Student: A proline stands out at this site, surrounded by antibody side chains. The target is a DUF397 domain-containing protein from Actinomycetes, possibly just one domain of it: MAHPTPPPLEAFDNWRTAQNGECGQDQPCVLVGDGPDGWKGLQDTKLGPASPTLQYNPQEWTVFIAAVKAGEFD

The starting antibody Fv is: VH: QVQLQESGPGLVKPSETLSLTCTVSGGSISKHYWSWIRQPPGKGLEWIGYIINPAYTVYNPSLKSRVTISVDTAKNQFSLNLNSVTAADTAVYYCARINQSTSPTGKTEASLDVWGQGTPVTVSS VL: DIVMTQSPLSLPVTPGEPASMSCRSSQSLLLSNGNDFLDWYLQKPGQSPQLLIYLSSNRFSGVSDRFSGSGSGTNFTLKISRVEAEDVGVYYCMQVVGAPYTFGPGTKVDIK

Backbone model:
């Protein structure tokens, strides 16, 4: 079974951090973007625009979010 | 093709707030980091700060106490407010896009690849 | 803050001849990913700056192959193999390693 190829970086949109007021110049955050076909991208705001992008397909992301909501990474 | 256009008043009185807007056409405001840069007459370039949608900002420490950069996704615009201006804030103000890309080796860039044409702002009584 | 310096500040050139200018940073611009986060911009008279070179040595799309960038760490060079009249302007280097992003003072290239 072949894994799908990640979309190119320029296909990712809607980049955002948590919107709870905790993210800013002195408070780095996880930066999340939306790719086509349910792909997600992550960047490190500590590195700003020079950050690499980690890309996850929709199944990987769904499992991760479910685990986060269940508290598995607390 | 992405194009940027600055707009706002060209004359601002001392102690007031300079407000500028950058309109993005041919691209999405939520795809990139966006930056403001200024250039006093006859002088070099000074980076002011950047934003990524919706509200994550980083500012030049020299201006941090007076500057706010914001995004309006509905209008596909980002804006600059600079409070309590003085004559030292007289400059041409540019907006620019920060481009990121992925190379086959995983290398990225963080370059100002699209600039607006610039808007002169004079701070004068 | 990373301080950027450039030399010479003024560079009179003769069309058809090569030109060279340098940029130095107060700290290394080489990150662990192997890239030097150093850009070169040209501001032609009356225009906004335009990107020429990114990551020290990569020409931006549409930039003539007469331009080449080199260097690493704290020392960088921009060369023009054959100067043309349209190359007149101020050349700025910029570090894009991290905020605050900083520019050099510029090298003004003029025709003699």
């Amino acid at each position: 079974m072949a894994h799908p190829t990640p979309p190119p970086l320029e296909a990712f949109d809607n980049w955002r951090t948590a919107q709870n007021g905790e993210c800013g110049q002195d408070q780095p955050c996880v930066l999340v973007g939306d790719g086509p076909d349910g792909w997600k991208g992550l960047q490190d705001t500590k590195l700003g625009p020079a950050s690499p992008t980690l890309q996850y397909n929709p199944q990987e992301w769904t499992v991760f979010i479910a685990a986060v909501k269940a508290g598995e990474f607390d | 093709q992405v194009q940027l256009q600055e707009s706002g008043p060209g004359l601002v009185k001392p102690s007031e707030t300079l407000s500028l807007t950058c309109t993005v056409s041919g691209g999405s405001i939520s795809k990139h980091y966006w930056s403001w840069i200024r250039q006093p007459p006859g002088k070099g370039l000074e980076w002011i700060g950047y934003i990524i949608n919706p509200a994550y900002t980083v500012y030049n420490p020299s201006l941090k106490s007076r500057v706010t950069i914001s995004v309006d996704t509905a209008k596909n615009q980002f804006s600059l407010n600079l409070n309590s201006v003085t004559a030292a804030d007289t400059a041409v103000y540019y907006c620019a896009r920060i481009n990121q890309s992925t190379s086959p080796t995983g290398k990225t860039e963080a370059s100002l690849d699209v600039w607006g044409q610039g808007t002169p702002v004079t701070v004068s009584s | 803050d990373i301080v950027m310096t450039q030399s010479p500040l003024s560079l009179p050139v003769t069309p058809g001849e090569p030109a060279s200018m340098s940029c130095r940073s107060s700290q290394s611009l080489l990150l662990s990913n192997g890239n030097d986060f150093l850009d070169w911009y040209l501001q032609k008279p009356g225009q906004s700056p335009q990107l020429l070179i990114y990551l020290s040595s990569n020409r931006f799309s549409g930039v003539s192959d007469r331009f080449s960038g080199s260097g690493s760490g704290t020392n960088f060079t921009l060369k023009i193999s054959r100067v043309e009249a349209e190359d007149v302007g101020v050349y700025y280097c910029m570090q894009v390693v991290g905020a605050p992003y900083t520019f050099g003072p510029g090298t003004k290239v003029d025709i003699k």

Tutor: That is Pro49, ringed by H:Tyr33, H:Tyr50, H:Ile98, H:Gln100, H:Ala110 and L:Tyr101. H: and L: mark the antibody's heavy and light chains, each numbered sequentially, and unprefixed residues are the target's. All structures here are computed, and every change in binding reflects a model's judgment of the predicted interface, not a measurement.

Student: With the starting design as the reference, what do H:p.Pro54Asn and H:p.Thr57Ala do in CDR-H2?

Tutor: The mutant is predicted to bind better, and becomes the reference. H:Asn54 gives up the proline's contacts with Arg16 and Gln19, while position 57 stays peripheral. H:Ala55 now meets Arg16, and H:Tyr56 gains Gln25 but loses Cys23 and its hydrogen bond to Thr45. Removing proline may let the loop resettle, though the contacts don't clearly explain the gain.

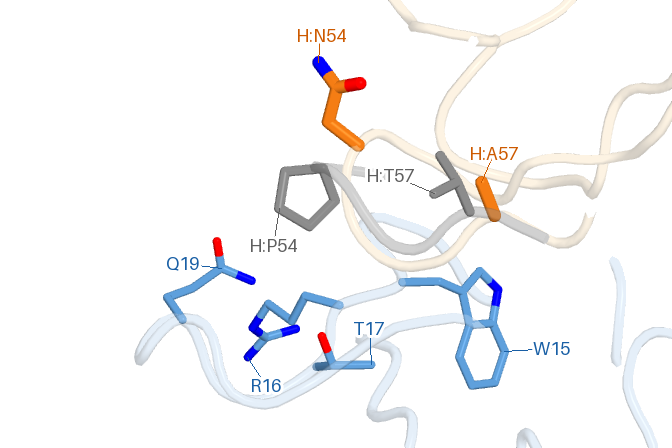
H:p.Pro54Asn and H:p.Thr57Ala near Trp15, Arg16, Thr17 and Gln19, with old side chains gray, new ones orange and target residues blue. These views use one predicted model apiece and draw its polar contacts as dashes; the discussion ignores those that don't recur across predictions.

Student: What about H:p.Ser28Tyr and H:p.Tyr33Val in CDR-H1, with H:p.Ala57Ser and H:p.Tyr59His in CDR-H2?

Tutor: That ranks far lower. H:Val33 keeps Pro49 but misses Gly48, H:Tyr28 finds no lasting partner, and H:Ser30 and H:Lys31 lose backbone bonds to Asn14 and Glu10. New hydrogen bonds from H:Ser57 to Gly24 and Asp26, and from H:His59 to Asp26, apparently cannot compensate.

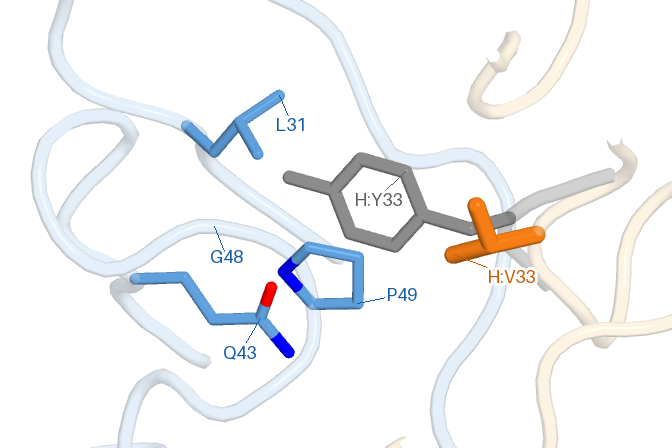
H:p.Tyr33Val beside the target's Gln43, Gly48 and Pro49.

Student: And H:p.Tyr33Leu with H:p.Tyr56Arg?

Tutor: Predicted binding is much worse. The model cannot place the antibody reliably, so the new contacts are unknown. In the reference, H:Tyr33 lies against Gly48 and Pro49, and H:Tyr56 against Gly24, Gln25 and Thr45. Flexible side chains may be poor substitutes for those flat rings.

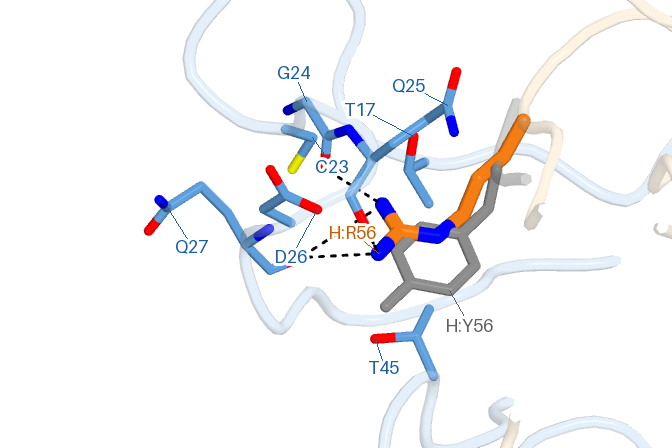
H:p.Tyr56Arg with Thr17, Gly24, Gln25 and Thr45.

Student: Suppose H:p.Tyr33Val comes with H:p.Asn53His, in CDR-H2.

Tutor: This mutant ranks far lower, again without a dependable binding mode. It replaces both the ring over Pro49 and the asparagine that hydrogen-bonds to Trp15's backbone, and either could be responsible.

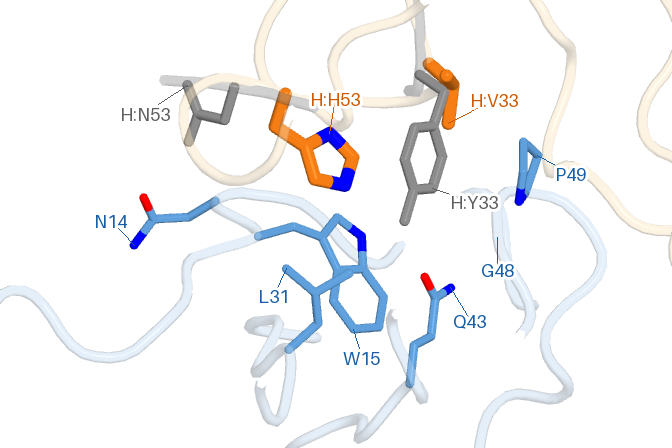
H:p.Tyr33Val and H:p.Asn53His near Trp15, Gly48 and Pro49.

Student: How do H:p.Tyr50Asn in CDR-H2 and H:p.Gln100Trp in CDR-H3 fare?

Tutor: They are predicted to bind far worse. H:Asn50 only grazes Pro49, where the tyrosine rested against it. H:Trp100 touches Leu9, Trp15, Gln43 and Pro49, but lacks the glutamine's hydrogen bonds to Gln43 and the Pro49 backbone. Extra bulk seems no substitute for a well-placed amide, though the lost tyrosine may matter as much.

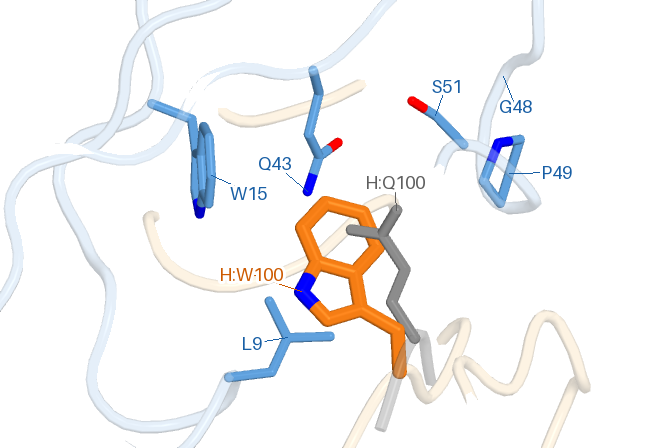
H:p.Gln100Trp among Leu9, Trp15, Gln43 and Pro49.

Student: Take H:p.Ser30Ala and H:p.Lys31Arg in CDR-H1, plus H:p.Tyr50Asp and, in CDR-H3, H:p.Ala110Leu.

Tutor: The ranking falls steeply, and no trustworthy complex emerges. Alanine lacks the hydroxyl that bonded to Asp13, and arginine may not reproduce the lysine's bond to Glu10's backbone. The other swaps put charge and bulk where the reference meets nonpolar Pro49.

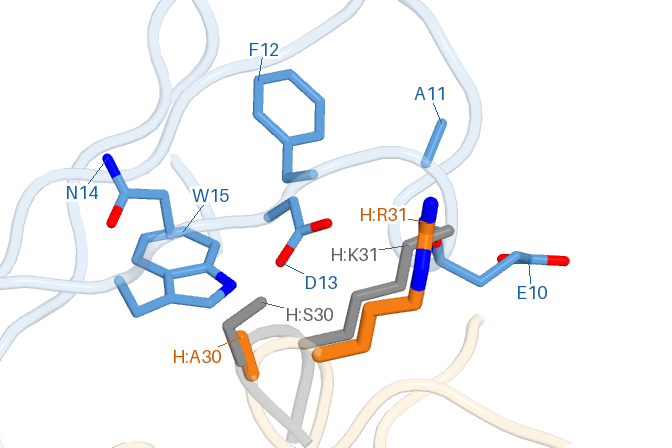
H:p.Lys31Arg and H:p.Ser30Ala near Glu10, Asp13 and Asn14.

Student: What happens with H:p.Lys31Tyr and, in CDR-L3, L:p.Val96Gly?

Tutor: It is expected to bind much worse. H:Tyr31 lies along Glu10, Phe12 and Asp13, but the bond to Glu10's backbone disappears, as does H:Ser30's to Asp13. This acidic stretch plausibly prefers lysine's charged tip. Position 96 only brushes Ala50 either way, although L:Tyr101 slips off Pro49.

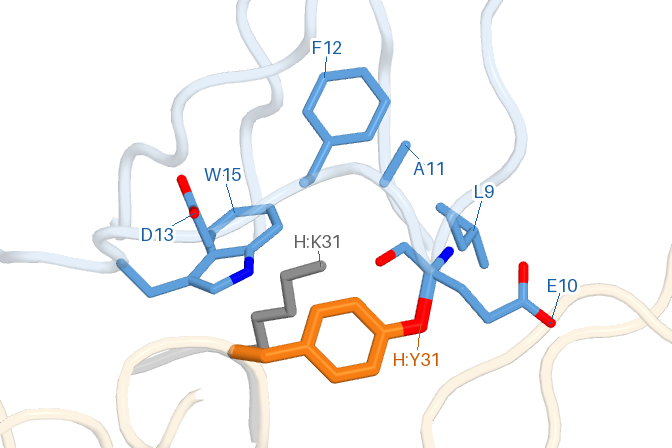
H:p.Lys31Tyr alongside Glu10, Phe12 and Asp13.

Student: Consider H:p.Tyr33Leu and H:p.Tyr59Ala, with H:p.Thr108Leu in CDR-H3 and L:p.Leu31Phe in CDR-L1.

Tutor: That combination ranks far lower, and its placement is too uncertain to read. In the reference, H:Tyr59 bonds to Gln25 through its backbone, while H:Thr108 and L:Leu31 only skim the area around Ala50. Losing H:Tyr33 is a recurring suspect, but it never changes alone.

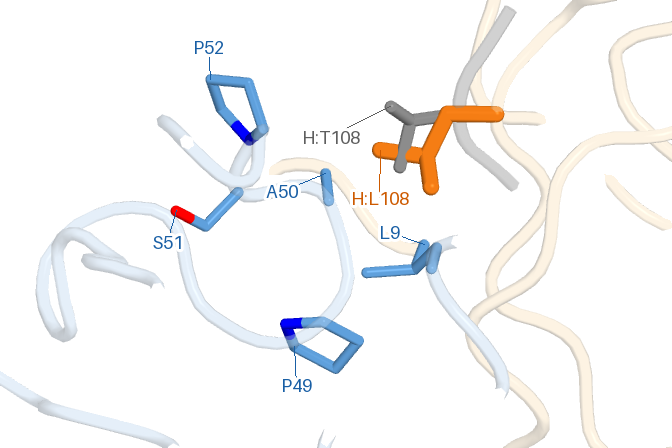
H:p.Thr108Leu near Pro49, Ala50, Ser51 and Pro52.

Student: And H:p.Ser30Thr and H:p.His32Asn in CDR-H1, with H:p.Thr102Leu and H:p.Ser111Tyr in CDR-H3?

Tutor: This one ranks higher, so all these swaps carry forward into the new reference. H:Thr30 keeps the bonds to Asp13 and Asn14's backbone. H:Leu102 reaches Leu9, a nonpolar pairing the threonine did not make. Positions 32 and 111 have no lasting target contact before or after. Meanwhile H:Tyr33 gains hydrogen bonds to Gln43 and Gly48's backbone, and H:Asn53 settles against Trp15. The credit belongs to the set.

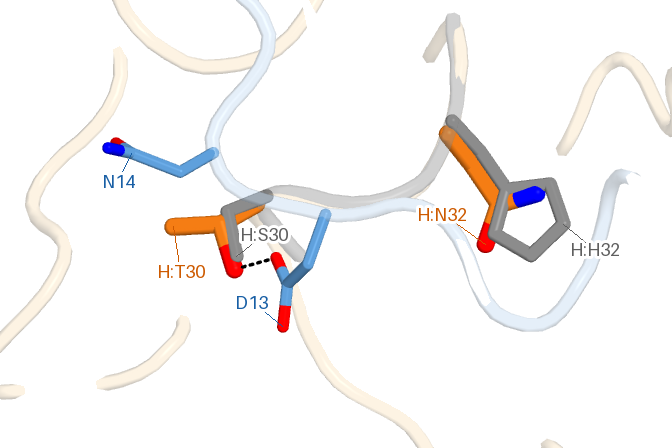
H:p.Ser30Thr and H:p.His32Asn with Asp13 and Asn14.

Student: From there, what do H:p.Lys31Ser, H:p.Tyr59Arg, H:p.Thr108Tyr and, in CDR-L3, L:p.Tyr101Gln give?

Tutor: A mutant predicted to bind worse. H:Arg59 forms a salt bridge with Asp26, and H:Tyr108 trades Ala50 and Ser51 for Leu9, Pro52 and Thr53. But H:Ser31 misses Glu10, L:Gln101 hardly reaches Pro49, and H:Tyr33 loses its new hydrogen bonds. Losses at the center seem to outweigh gains at the rim.

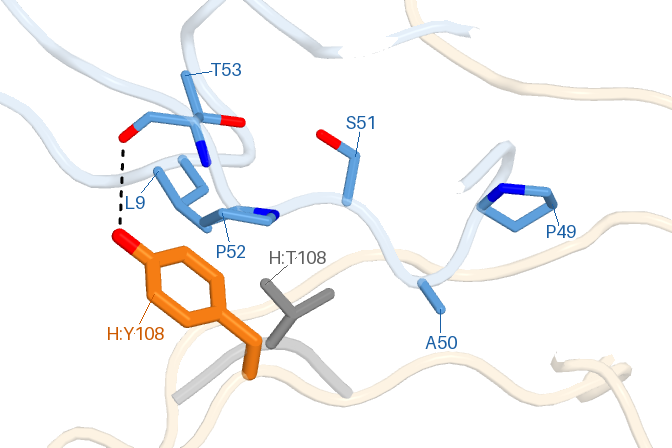
H:p.Thr108Tyr near Leu9, Ser51, Pro52 and Thr53.

Student: How about H:p.Thr30Arg, with H:p.Tyr50Phe, H:p.Ala55Val and H:p.Tyr56Asn in CDR-H2?

Tutor: It ranks far below the reference. H:Phe50 and H:Val55 keep Pro49 and Arg16, respectively. However, H:Asn56 retains only Thr45, giving up Thr17 and Gly24, probably for lack of reach. H:Arg30 touches Asp13 without the threonine's hydrogen bond, so opposite charge does not guarantee a salt bridge.

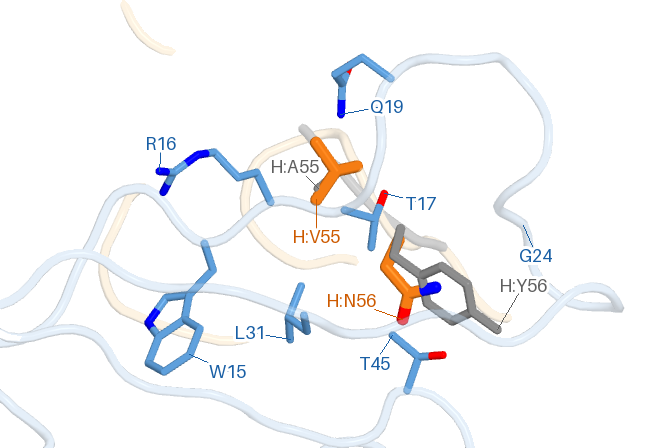
H:p.Tyr56Asn and H:p.Ala55Val near Arg16, Thr17, Gly24 and Thr45.

Student: What of H:p.Thr30Asp, H:p.Lys31Asn, H:p.Tyr50Leu and H:p.Gln100Arg?

Tutor: Binding is predicted to be far worse. H:Asp30 puts a negative charge beside Asp13, likely turning a hydrogen bond into repulsion, and H:Asn31 loses Glu10. H:Leu50 still meets Pro49. H:Arg100 keeps the bond to Gln43, but drops the one to Pro49's backbone and the contact with Leu9.

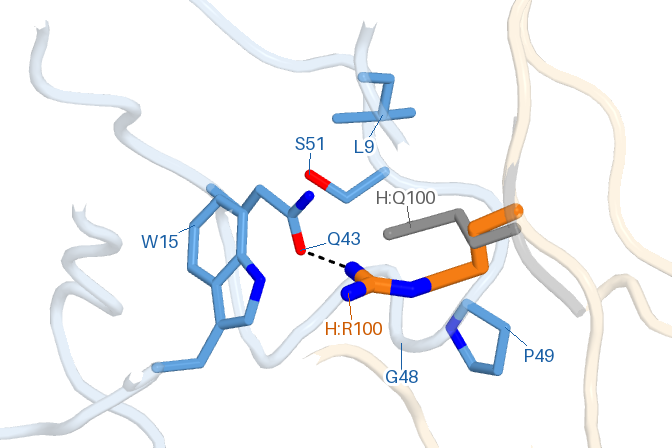
H:p.Gln100Arg with Leu9, Gln43 and Pro49.

Student: And H:p.Tyr33Phe together with H:p.Leu102Tyr?

Tutor: The pair ranks lower. H:Phe33 still covers Gly48 and Pro49, but without a hydroxyl it cannot hydrogen-bond to Gln43 or Gly48. H:Tyr102 keeps Leu9 and adds a bond to Thr53's backbone, while H:Gln100 loses Leu9. The drop is smaller than in mutants with no ring at 33, suggesting that ring and hydroxyl both contribute, though the accompanying swaps differ.

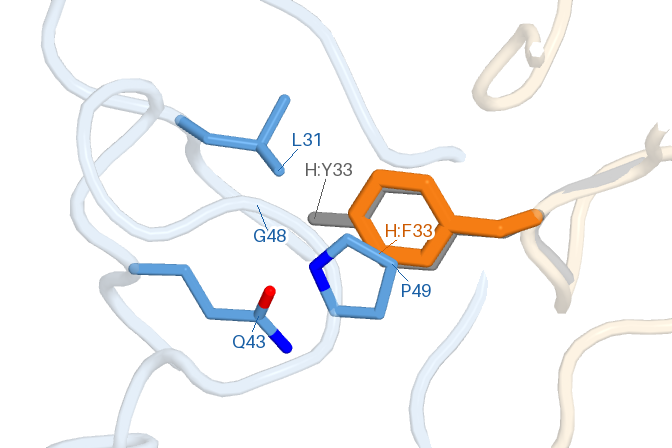
H:p.Tyr33Phe beside Gln43, Gly48 and Pro49.

Student: Where do H:p.Thr30Arg, H:p.Tyr33Glu, H:p.Ala55Glu and H:p.Ala110Tyr land?

Tutor: Far lower in the ranking, with no credible docked arrangement. H:Glu55 might in principle pair with Arg16, which the alanine touched, but nothing confirms it. The Asp13-binding hydroxyl is gone, and charge at 33 and bulk at 110 could both disturb the fit around Pro49.

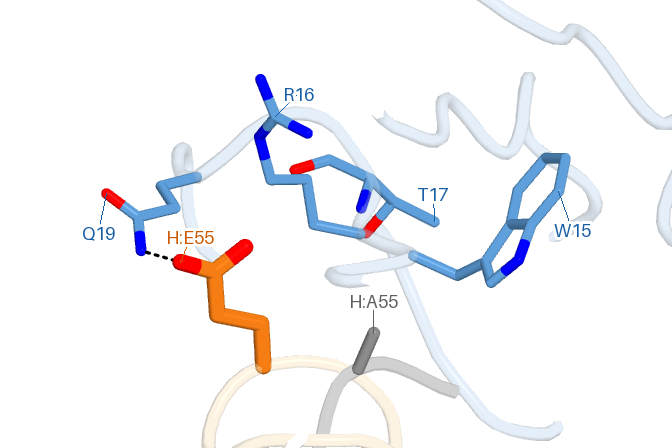
H:p.Ala55Glu near Trp15, Arg16, Thr17 and Gln19.

Student: What follows from H:p.Tyr50Arg and, in CDR-L1, L:p.Phe37Tyr?

Tutor: The mutant is predicted to bind worse. H:Arg50 still contacts Pro49, and L:Tyr37 still contacts Ala50. The losses lie elsewhere: H:Tyr33's hydrogen bonds and H:Asn53's contact with Trp15. Perhaps H:Tyr50 helps position its neighbors, so merely touching the proline is not enough.

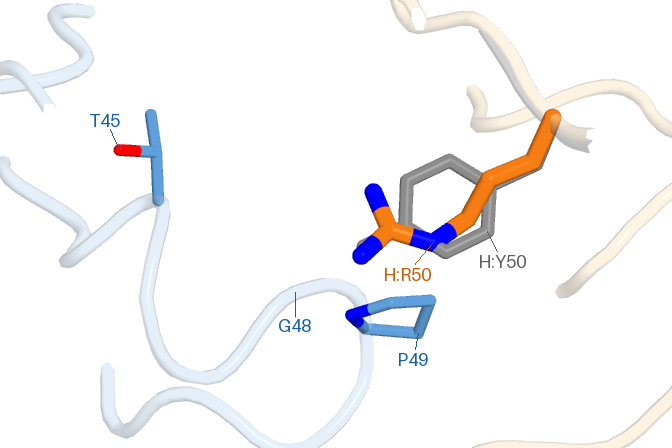
H:p.Tyr50Arg with Thr45, Gly48 and Pro49.

Student: Then H:p.Ser28Tyr, H:p.Lys31Ile, H:p.Tyr59Arg and L:p.Leu31Tyr?

Tutor: These rank much lower. H:Ile31 stays against Asp13, but its hydrocarbon side chain cannot bond to Glu10. H:Tyr28 has no stable contact, and L:Tyr31 remains marginal. H:Arg59 exchanges the backbone bond to Gln25 for a salt bridge with Asp26, which again fails to rescue the mutant.

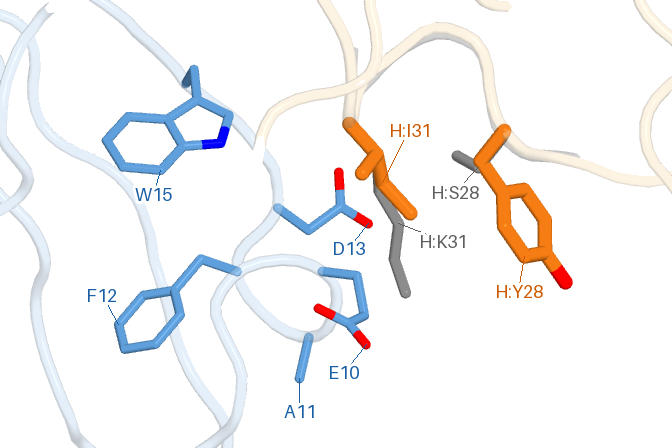
H:p.Lys31Ile and H:p.Ser28Tyr near Glu10, Phe12 and Asp13.

Student: How does H:p.Lys31Glu do with L:p.Tyr101Phe?

Tutor: It is predicted to bind far worse. H:Glu31 loses the Glu10 bond and brings a like charge close to Asp13. H:Thr30's bond to Asp13 also goes, as does H:Gln100's packing against Pro49. L:Phe101 keeps its Pro49 contact, so the charge reversal is the likelier cause.

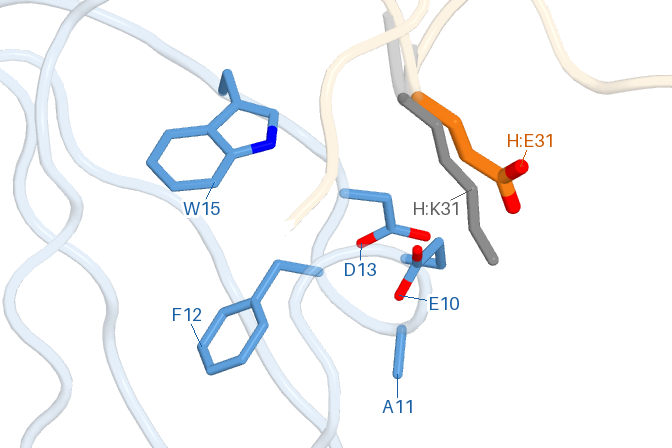
H:p.Lys31Glu alongside Glu10, Phe12 and Asp13.

Student: Which design comes out best overall?

Tutor: The one carrying H:p.Ser30Thr, H:p.His32Asn, H:p.Pro54Asn, H:p.Thr57Ala, H:p.Thr102Leu and H:p.Ser111Tyr. It ranks far higher than the start, with a moderately confident predicted interface. Its sequence is: VH: QVQLQESGPGLVKPSETLSLTCTVSGGSITKNYWSWIRQPPGKGLEWIGYIINNAYAVYNPSLKSRVTISVDTAKNQFSLNLNSVTAADTAVYYCARINQSLSPTGKTEAYLDVWGQGTPVTVSS VL: DIVMTQSPLSLPVTPGEPASMSCRSSQSLLLSNGNDFLDWYLQKPGQSPQLLIYLSSNRFSGVSDRFSGSGSGTNFTLKISRVEAEDVGVYYCMQVVGAPYTFGPGTKVDIK

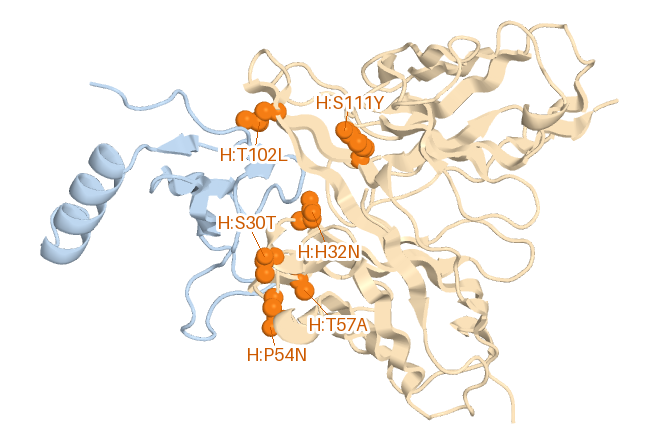
The whole final complex, target pale blue and binder pale orange, with side chains that differ from the start as orange spheres.

Student: So what does this target want from a binder?

Tutor: The predictions favor enclosing Pro49 with tyrosine rings at H:33, H:50 and L:101, alongside H:Ile98 and a small H:Ala110, with L:Phe37 against Ala50. H:Tyr33's hydroxyl and H:Gln100's amide supply hydrogen bonds to Gln43 and the nearby backbone.

At Glu10 and Asp13, they favor a small hydroxyl side chain at H:30 and lysine at H:31. H:Ile52 and H:Asn53 cover Trp15, H:Tyr56 spans Thr17, Gly24 and Thr45, and leucine at H:102 appears to suit Leu9.

They disfavor acidic residues facing Asp13, stripping the rings from around Pro49, and trading central contacts for new bonds to Asp26. Since the swaps always come in groups, each single-position preference remains an inference.